The target is a class I SAM-dependent methyltransferase from Trueperella pyogenes.

Target sequence: MRLIDTRYTPAVPGKGKTNRTAKPGHLMTSKHEEFEQKLHKYYSSARERDRLSATSLGGLVELLAMRQALGTIPKDSTILDVGGGTGVHSAWLAEQGHLVTMIDPVPAHVEVARGYGTFSAKIGDARELAFTDSTFDAVLLLGPLYHLPSLTQRAQALSECARILRPGGLLFAAGLSRVASFINALLFTDGECVTNETLNLLKTGEWINSGEGFPGGHFHTAQELQEEISTAGFSHVKVIGLELGLHYEFMAPDFGLAWQVTGFNNDINRALTPQASAAAAMLSPHLLAMATIC

Starting binder sequence: RAEEFSSSFEVKDKRGRKIMLSFLLILDDDGDLIVYRRVRRYDDDDHHHHHRSLFIIIWPNDDNPNEYDISILRFDDN

The predicted pose of the binder on its target:
Amino acid sequence: MRLIDTRYTPAVPGKGKTNRTAKPGHLMTSKHEEFEQKLHKYYSSARERDRLSATSLGGLVELLAMRQALGTIPKDSTILDVGGGTGVHSAWLAEQGHLVTMIDPVPAHVEVARGYGTFSAKIGDARELAFTDSTFDAVLLLGPLYHLPSLTQRAQALSECARILRPGGLLFAAGLSRVASFINALLFTDGECVTNETLNLLKTGEWINSGEGFPGGHFHTAQELQEEISTAGFSHVKVIGLELGLHYEFMAPDFGLAWQVTGFNNDINRALTPQASAAAAMLSPHLLAMATIC
Amino acid sequence: RAEEFSSSFEVKDKRGRKIMLSFLLILDDDGDLIVYRRVRRYDDDDHHHHHRSLFIIIWPNDDNPNEYDISILRFDDN
């Protein structure tokens, strides 16, 4: 039996203070271009296109948890899905009777999404939405934030979401939890989990994968995500975890079990205060923020 | 006014091997979030079990309320 007793205080961006510092001589032009090319390559591949399919328990839990949250959207709403990928959520919302428009920056994703035939899909960028003010009842931002490394870029995307929403409109924004990968490593590996790379991720939220697979980006604390959304002018910001704080990617698909896991997590999130939900959400790989614009 | 949530799930890895996942989550009267998580794994020959448990305490930082303190205890048992 081995005891690991450690304490971590996640960094939170504050007034005139951040745990992120751009160092002199660290020009972002070439590294930014490399990261964007890596994102495009990854999201053009079949791997991400199939993530929300029935290939793993984790994909099913994420899908079902998101659908339960999106099910709170009022009947017959006009919805913009920003960064909607291959259209999995857009298609389901269209089936529920909503008027859905989707944008995504990856042409291959838009092509697949158009194949559904039940919603409009276009190429677009979260930072510049080609729509007039106060057009939509709800906006989904389920991916763009964690691939926008700078606070300015994320603020720009959130400001555009606020602009195109009608008064009383709903925002659903996803993040990647800063602490969840460390906690899951403690559960599932015998390896060393306290490394300089892990500590840097906990401190800054920035992680760029030098290898193959998920390219990385900005990982939020629940508090950071809430603060960024609140600063953009949203109110009633609640952050929840979509999963039970376990990464189910290695596990076989099971729809019945995915329903049970999602139901249990939903019961927890419904019972907790917003502050306690934000704390529990740090244990989940994916964060979901829900908010209203006045 | 403590609130308590518990559940256990039997899952299979992609090779069909059984894994038991257990959760206990408590929000205590002081506002601390206490989480217990356990993974029980069967090895490939069904000869040995591997248990791994985490005891996680999360609470607001008294000096900076936008931060949380996290304490983690890991227990391994064969």
């Amino acid at each position: 039996m081995r005891l690991i007793d450690t304490r971590y205080t996640p960094a939170v961006p504050g007034k005139g203070k951040t745990n992120r510092t751009a160092k002199p001589g660290h020009l972002m032009t070439s590294k930014h271009e490399e990261f964007e090319q890596k994102l495009h390559k990854y999201y053009s591949s079949a791997r991400e296109r199939d993530r929300l399919s029935a290939t793993s328990l984790g994909g099913l839990v994420e899908l079902l948890a998101m659908r339960q949250a999106l099910g709170t959207i009022p009947k017959d709403s006009t919805i913009l899905d920003v960064g909607g990928g291959t259209g999995v959520h857009s298609a389901w919302l269209a089936e529920q009777g909503h008027l859905v428009t989707m944008i995504d920056p990856v042409p291959a994703h838009v092509e697949v999404a158009r194949g559904y035939g039940t919603f409009s899909a276009k190429i677009g960028d979260a930072r510049e939405l080609a729509f007039t003010d106060s057009t939509f009842d709800a906006v989904l931002l389920l991916g763009p934030l964690y691939h926008l490394p700078s606070l300015t870029q994320r603020a720009q995307a959130l400001s555009e979401c606020a602009r195109i929403l009608r008064p009383g409109g709903l925002l659903f924004a996803a993040g990647l939890s800063r602490v969840a990968s460390f906690i899951n490593a403690l559960l599932f590996t015998d390896g060393e989990c306290v490394t300089n790379e892990t500590l840097n991720l906990l401190k800054t939220g920035e992680w760029i994968n030098s290898g193959e697979g998920f390219p990385g980006g900005h990982f939020h604390t629940a508090q950071e995500l809430q603060e960024e959304i609140s600063t953009a002018g949203f109110s009633h910001v609640k952050v929840i975890g979509l999963e039970l704080g376990l990464h189910y990617e290695f596990m076989a698909p099971d729809f019945g079990l995915a329903w049970q896991v999602t139901g249990f997590n939903n019961d927890i999130n419904r019972a907790l205060t917003p502050q306690a939900s934000a704390a529990a959400a740090m244990l989940s790989p994916h964060l979901l923020a829900m908010a209203t614009i006045c | 006014r403590a609130e308590e949530f518990s559940s256990s799930f039997e899952v299979k890895d992609k090779r069909g091997r059984k894994i038991m996942l257990s959760f206990l989550l408590i929000l205590d009267d002081d506002g601390d979030l206490i989480v217990y998580r356990r993974v029980r794994r069967y090895d490939d020959d069904d000869h040995h079990h591997h248990h791994r448990s985490l005891f996680i305490i999360i609470w607001p930082n008294d000096d900076n309320p936008n931060e949380y303190d996290i304490s983690i205890l890991r227990f391994d048992d064969n």

Nothing here was measured; all structures and outcomes are computed predictions.

What do F5->K and E67->K do to the starting binder, our first template? Binder F5, in strand 1, rests against target F264, I268 and A271, while E67, in a loop, touches target T9.

Prediction: Computed binding goes down, and the template stays. The mutant cannot be placed reliably on the target. A charged lysine probably suits the nonpolar helix face poorly, though either edit could be responsible.

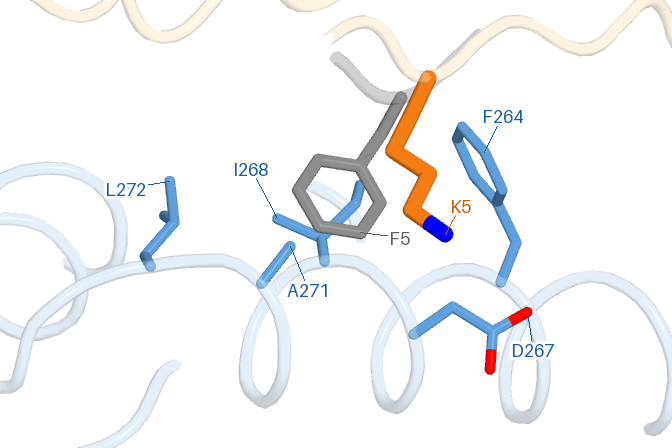
Binder edit F5->K, with the old side chain in gray, the new one in orange, and target residues including F264, I268 and A271 in blue. Here and below, any dashes link polar atoms that lie close in one sampled model; the text counts only contacts that most of the models share.

How does the binder fare with S7->N and L54->G? Its S7, in strand 1, lies against target F264, and its L54, in strand 4, meets target L186 and L187.

Prediction: The mutant comes out behind, with no dependable binding arrangement. Glycine removes a hydrophobic side chain and tends to destabilize strands, which may explain the loss, but the asparagine could also contribute.

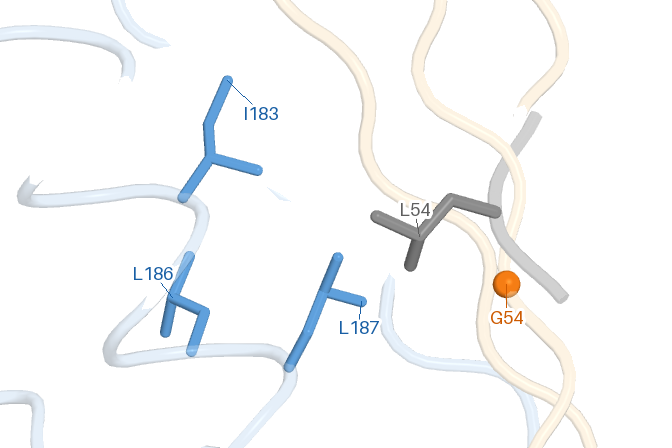
Binder edit L54->G beside target I183, L186 and L187.

What if S7->A is paired with S71->H? Binder S7 contacts target F264, whereas S71, in strand 5, only grazes target D5, T6 and R7.

Prediction: This pair is inferior by the score, and the binder's placement is uncertain. Histidine might crowd the target's N-terminal strand, but there are no trustworthy contacts to test that idea.

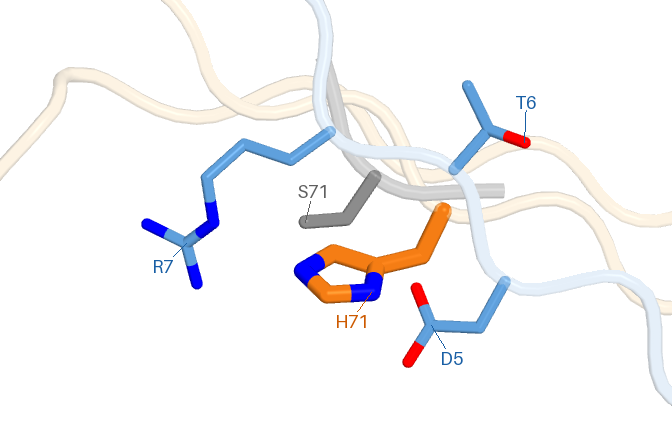
Binder edit S71->H near target D5, T6 and R7.

What follows from E3->Q and F9->M, both in strand 1? Binder E3 hardly reaches target A271, while F9 sits among target L257, Q260, V261 and F264.

Prediction: Computed binding is about unchanged, so the template is kept. The binder shifts, Q3 hydrogen bonds to target T273, and M9 retains only target F264. New hydrogen bonds from binder K12 and K14 may help offset the lost packing.

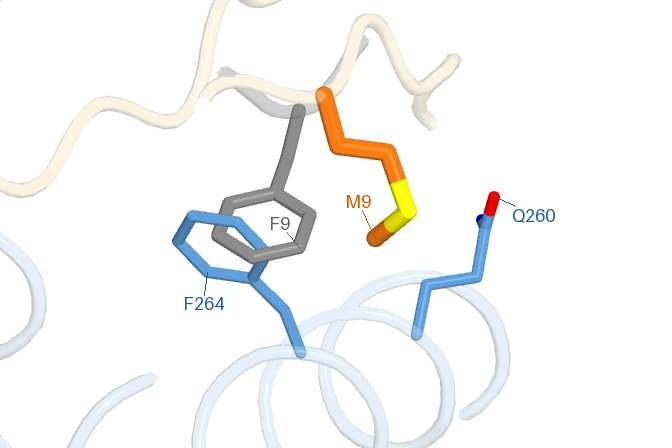
Binder edit F9->M with target Q260 and F264, the old binder overlaid on the new pose.

How do L27->M and I58->F affect the design? Binder L27, in strand 2, touches target L272 and A276, and I58, in strand 4, touches target A279 and L283.

Prediction: The edits are expected to enhance affinity, and the mutant becomes the template. F58 adds target M282 to its contacts, while M27 keeps target L272 but leaves A276. Binder R41 also gains a hydrogen bond to the backbone of target L187. The larger ring plausibly covers the hydrophobic helix better, although neither edit is tested alone.

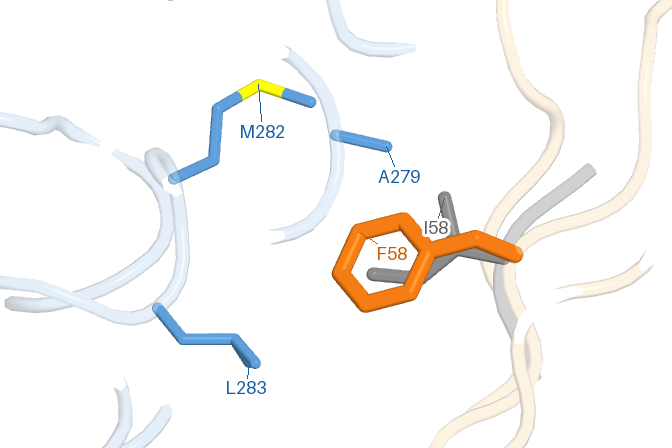
Binder edit I58->F against target A279, M282 and L283.

What happens with E67->Y and F75->V? Binder E67 now just brushes target T9 and Q223, and F75, in strand 5, leans on target M1 and L3.

Prediction: The mutant falls behind the template. Y67 reaches target V12 and Q223, but V75 holds only target M1, and binder R37 loses its packing against target L187 and L246. The new loop contacts may not repay these losses.

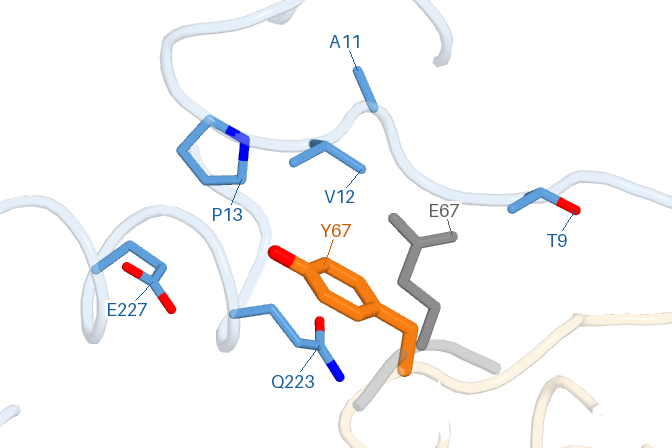
Binder edit E67->Y among target T9, V12, Q223 and E227.

What is the effect of R37->K and R41->L in strand 3? Binder R37 lies along target L187 and L246 and hydrogen bonds to the backbone of G245. Binder R41 touches target F188 and hydrogen bonds to the backbone of L187.

Prediction: Computed binding drops sharply, and no credible complex emerges. The arginines' bonds to the target backbone may matter, since lysine is shorter and offers fewer donors, and a leucine side chain offers none.

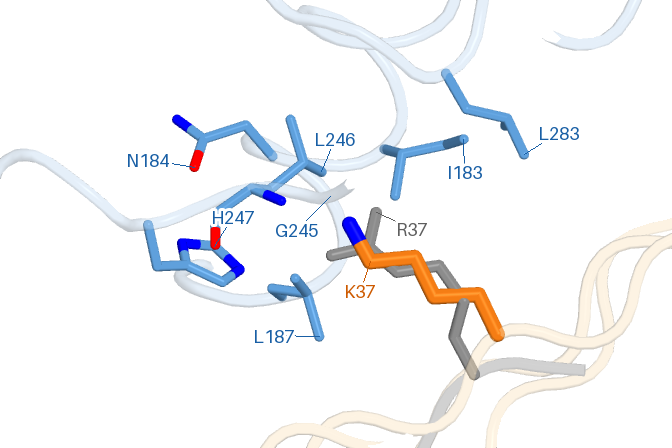
Binder edit R37->K near target L187, G245 and L246.

Where do F5->W and I56->E leave the design? Binder F5 contacts target F264, D267, I268 and A271, and I56, in strand 4, rests on target I183.

Prediction: It is far inferior by the score, with no well-defined position on the target. Burying a glutamate beside a hydrophobic helix is a likely cost, and tryptophan may also be too bulky for its site.

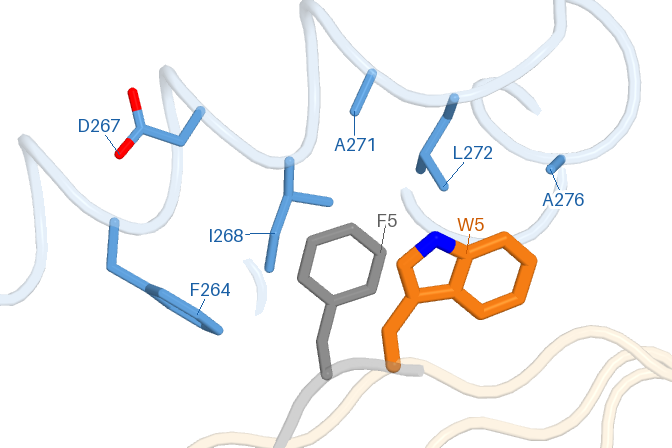
Binder edit F5->W beside target F264, D267, I268 and A271.

What comes of I19->M with I72->S? Binder I19, in strand 2, touches target M251. Binder I72, in strand 5, pairs its backbone with target T6 and sets its side chain against F182 and L186.

Prediction: This mutant is expected to have reduced affinity and is dropped. M19 still meets target M251, but S72 keeps only a faint contact with target T6. Serine probably removes a hydrophobic anchor that supports the pairing between the two proteins' strands.

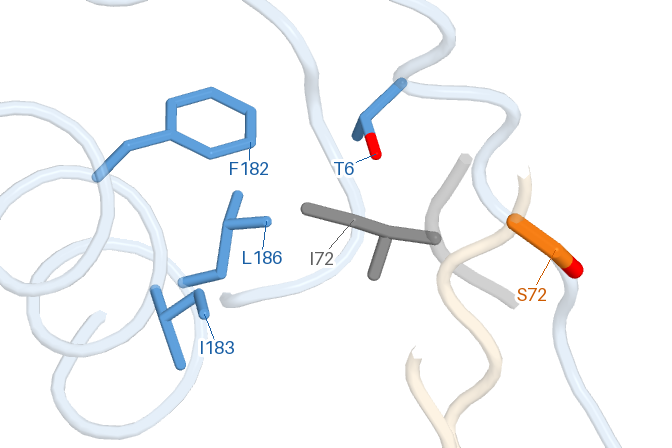
Binder edit I72->S with target T6, F182, I183 and L186.

How does a mutant carrying F5->N and K14->R compare? Binder F5 covers the target helix from F264 to A271. Binder K14, in a loop, lies against target F250 and M251 and shares a backbone hydrogen bond with F250.

Prediction: It comes out far behind, and its docking is unresolved. Arginine preserves the charge, so the small polar asparagine facing a nonpolar patch seems the likelier cause, though the edits are not separated.

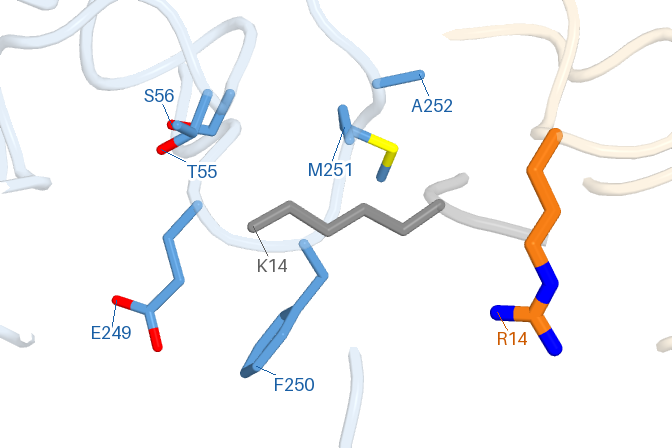
Binder edit K14->R near target E249, F250 and M251, the mutant overlaid on the earlier design's pose.

What changes with F9->A and R52->K? Binder F9 touches target L257, Q260, V261 and F264. Binder R52, in strand 4, forms a salt bridge with target D190 and hydrogen bonds to the backbone of L186, L187 and T189.

Prediction: The mutant is roughly level with the template, which is retained. The binder moves, leaving A9 on target F264 and K52 with a backbone hydrogen bond to target H247. Fresh contacts, from binder E3 to target T273 and binder F5 to target L272, may compensate.

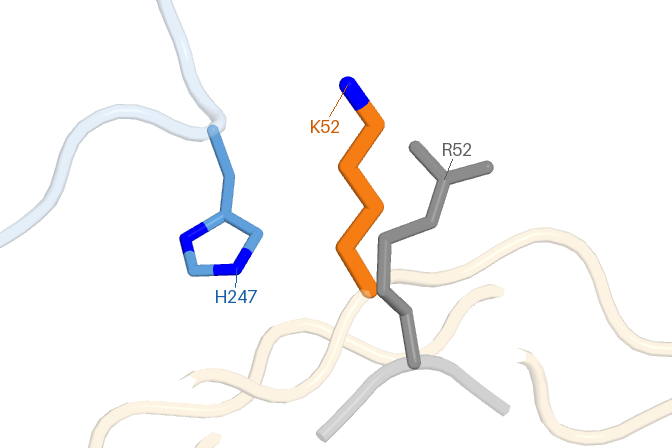
Binder edit R52->K with target H247, the old binder overlaid on the new pose.

What do S7->R and L25->Y bring? Binder S7 contacts target F264, and L25, in strand 2, contacts target L272.

Prediction: Computed binding goes up, and both edits enter the template. R7 stays against target F264 and adds a hydrogen bond to Q260, while Y25 meets target L244, F264 and I268. Arginine's reach and tyrosine's broad ring probably engage this helix more fully, but their shares cannot be told apart.

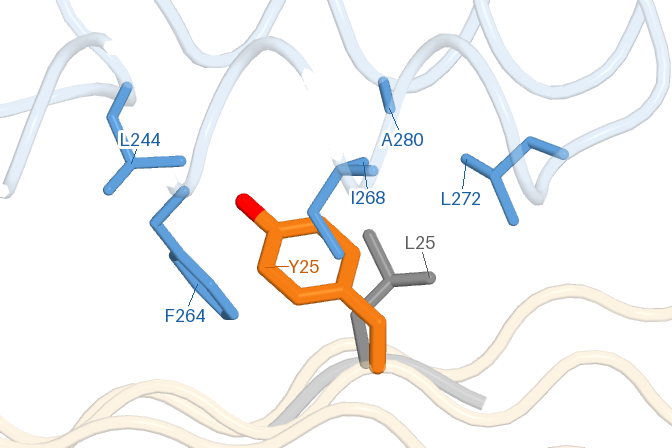
Binder edit L25->Y among target L244, F264, I268 and L272.

What about F5->L together with K18->L? Binder F5 touches target F264, I268 and A271, while K18, in strand 2, makes no lasting contact with the target.

Prediction: Expected affinity is about the same, and neither edit is kept. L5 still meets target F264 and I268, and L18 stays out of the interface. This suggests that position 5 can do without an aromatic ring if it remains hydrophobic.

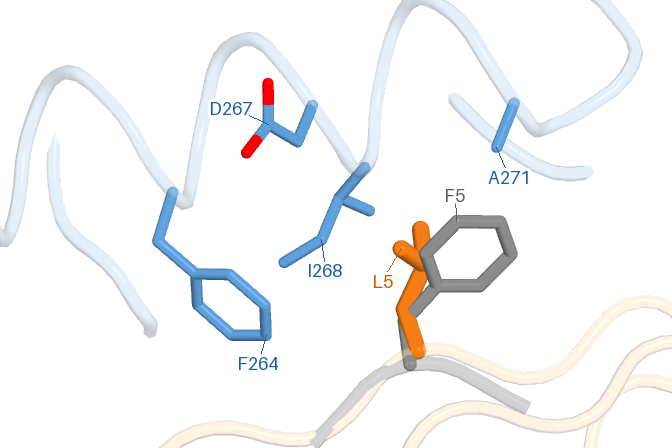
Binder edit F5->L beside target F264, I268 and A271.

How does the design respond to M27->E and R74->G? Binder M27 rests on target L272 and T273. Binder R74, in strand 5, touches and hydrogen bonds to target I4 and L186, and lies near the like charge of target R2.

Prediction: The mutant is superior by the score and becomes the template. E27 hydrogen bonds to both the side chain and the backbone of target T273. G74 pairs its backbone with target R7 and T9, and binder D69 gains a salt bridge to target R2, so strand 5 and the target's N-terminus now line up differently. The new hydrogen bonds, the realignment and relief of charge repulsion may all contribute.

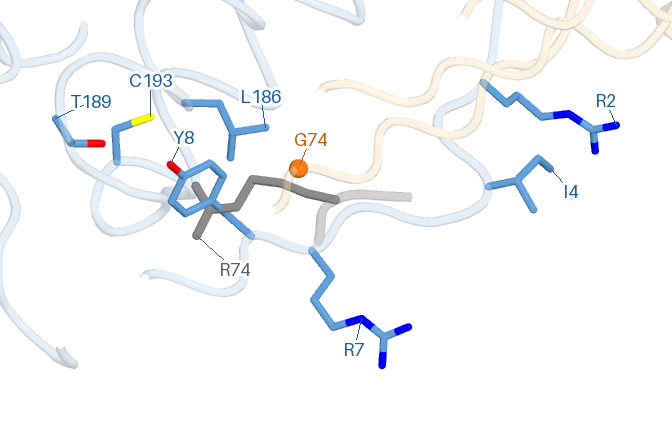
Binder edit R74->G with target R2, I4, R7 and L186.

What results from E67->R and L73->T? Both old binder residues make only glancing contacts, E67 with target M1 and Q223, and L73 with target D5, T6 and R7.

Prediction: The pair is expected to reduce affinity, so the template stands. R67 touches target V12 and Q223 and forms a salt bridge with E227, while T73 remains marginal. Binder R52 loses its hydrogen bond to target Y8, and binder D69 its packing against target R2, which may outweigh the gain.

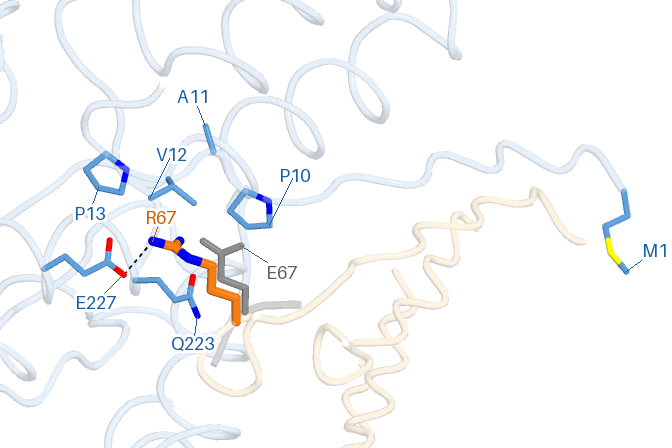
Binder edit E67->R near target V12, Q223 and E227.

How do F5->Q and E27->K play out? Binder F5 lies on target I268 and A271, and E27 hydrogen bonds to target T273 and touches A276.

Prediction: Computed binding goes down steeply, and the mutant has no reliable fit to the target. Lysine's side chain cannot accept hydrogen bonds as glutamate's does, and glutamine brings a polar group to a hydrophobic patch. Either or both could be to blame.

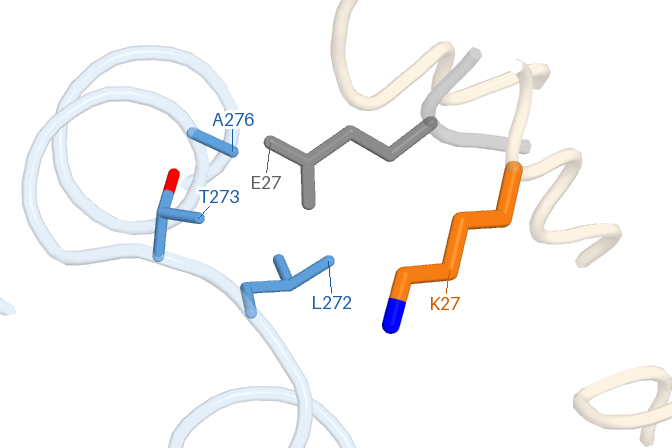
Binder edit E27->K beside target L272, T273 and A276.

What difference do N64->I and L73->H make? Binder N64, in a loop, has no consistent target partner, and L73 only skims target D5, T6 and R7.

Prediction: The mutant comes out about even and is not adopted. H73 settles against target D5 and R7, while I64 still has no partner. Binder E67 and Y68 gain hydrogen bonds too, and the contacts do not explain why this yields no advantage.

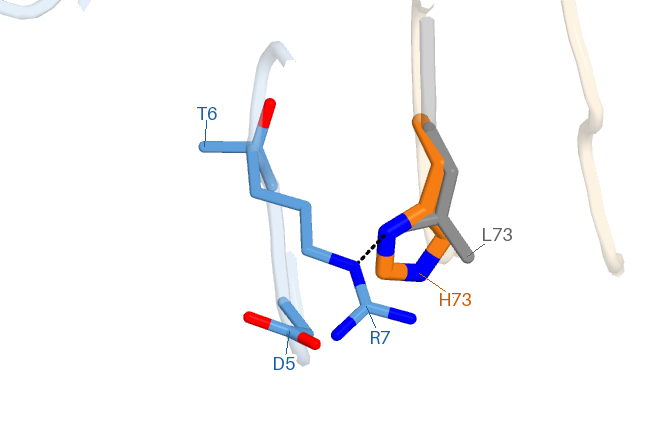
Binder edit L73->H with target D5, T6 and R7.

The best design overall carries S7->R, L25->Y, L27->E (by way of methionine), I58->F and R74->G, and it comes out far ahead of the start in the prediction, with a confidently modelled interface.

Final binder sequence: RAEEFSRSFEVKDKRGRKIMLSFLYIEDDDGDLIVYRRVRRYDDDDHHHHHRSLFIIFWPNDDNPNEYDISILGFDDN

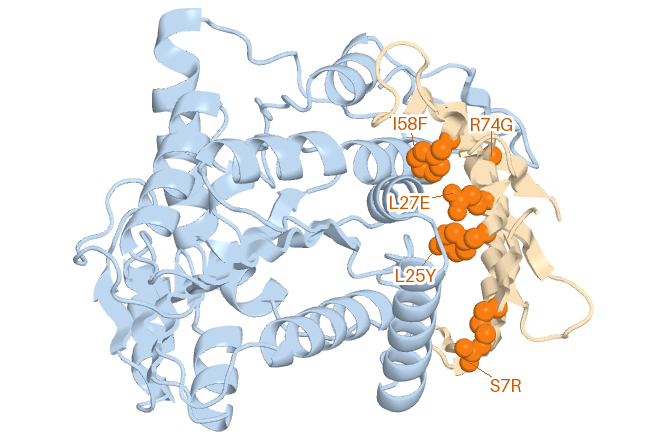
The whole final complex, with the target in pale blue, the binder in pale orange and the side chains that differ from the start as orange spheres.

The predictions favor a binder that lays a largely hydrophobic sheet across the target's helices, though paired edits make each position's role an inference. Binder position 5 suits phenylalanine or leucine against target I268, position 25 tyrosine against target F264 and I268, and position 58 phenylalanine against target A279 and L283. Binder L54, I56 and I72 supply nonpolar side chains for target F182, I183, L187 and L283.

Around this core, the predictions favor specific polar partners: binder R7 for target Q260, binder E27 for target T273, and binder R37 for the backbone of target G245, with binder R41 also retained. Strand 5 pairs with the target's N-terminal strand, and glycine at binder position 74 fits that arrangement. Binder positions 9, 18, 52 and 64 tolerate the replacements tried.

The changes to avoid are those found in mutants with lower computed binding: polar residues at binder positions 5, 56 or 72, glycine at 54, lysine at 27, and loss of both strand 3 arginines. Every mutant that replaces binder E67 also falls behind, even when the new side chain reaches more of the target, so added contacts need weighing against what is lost elsewhere.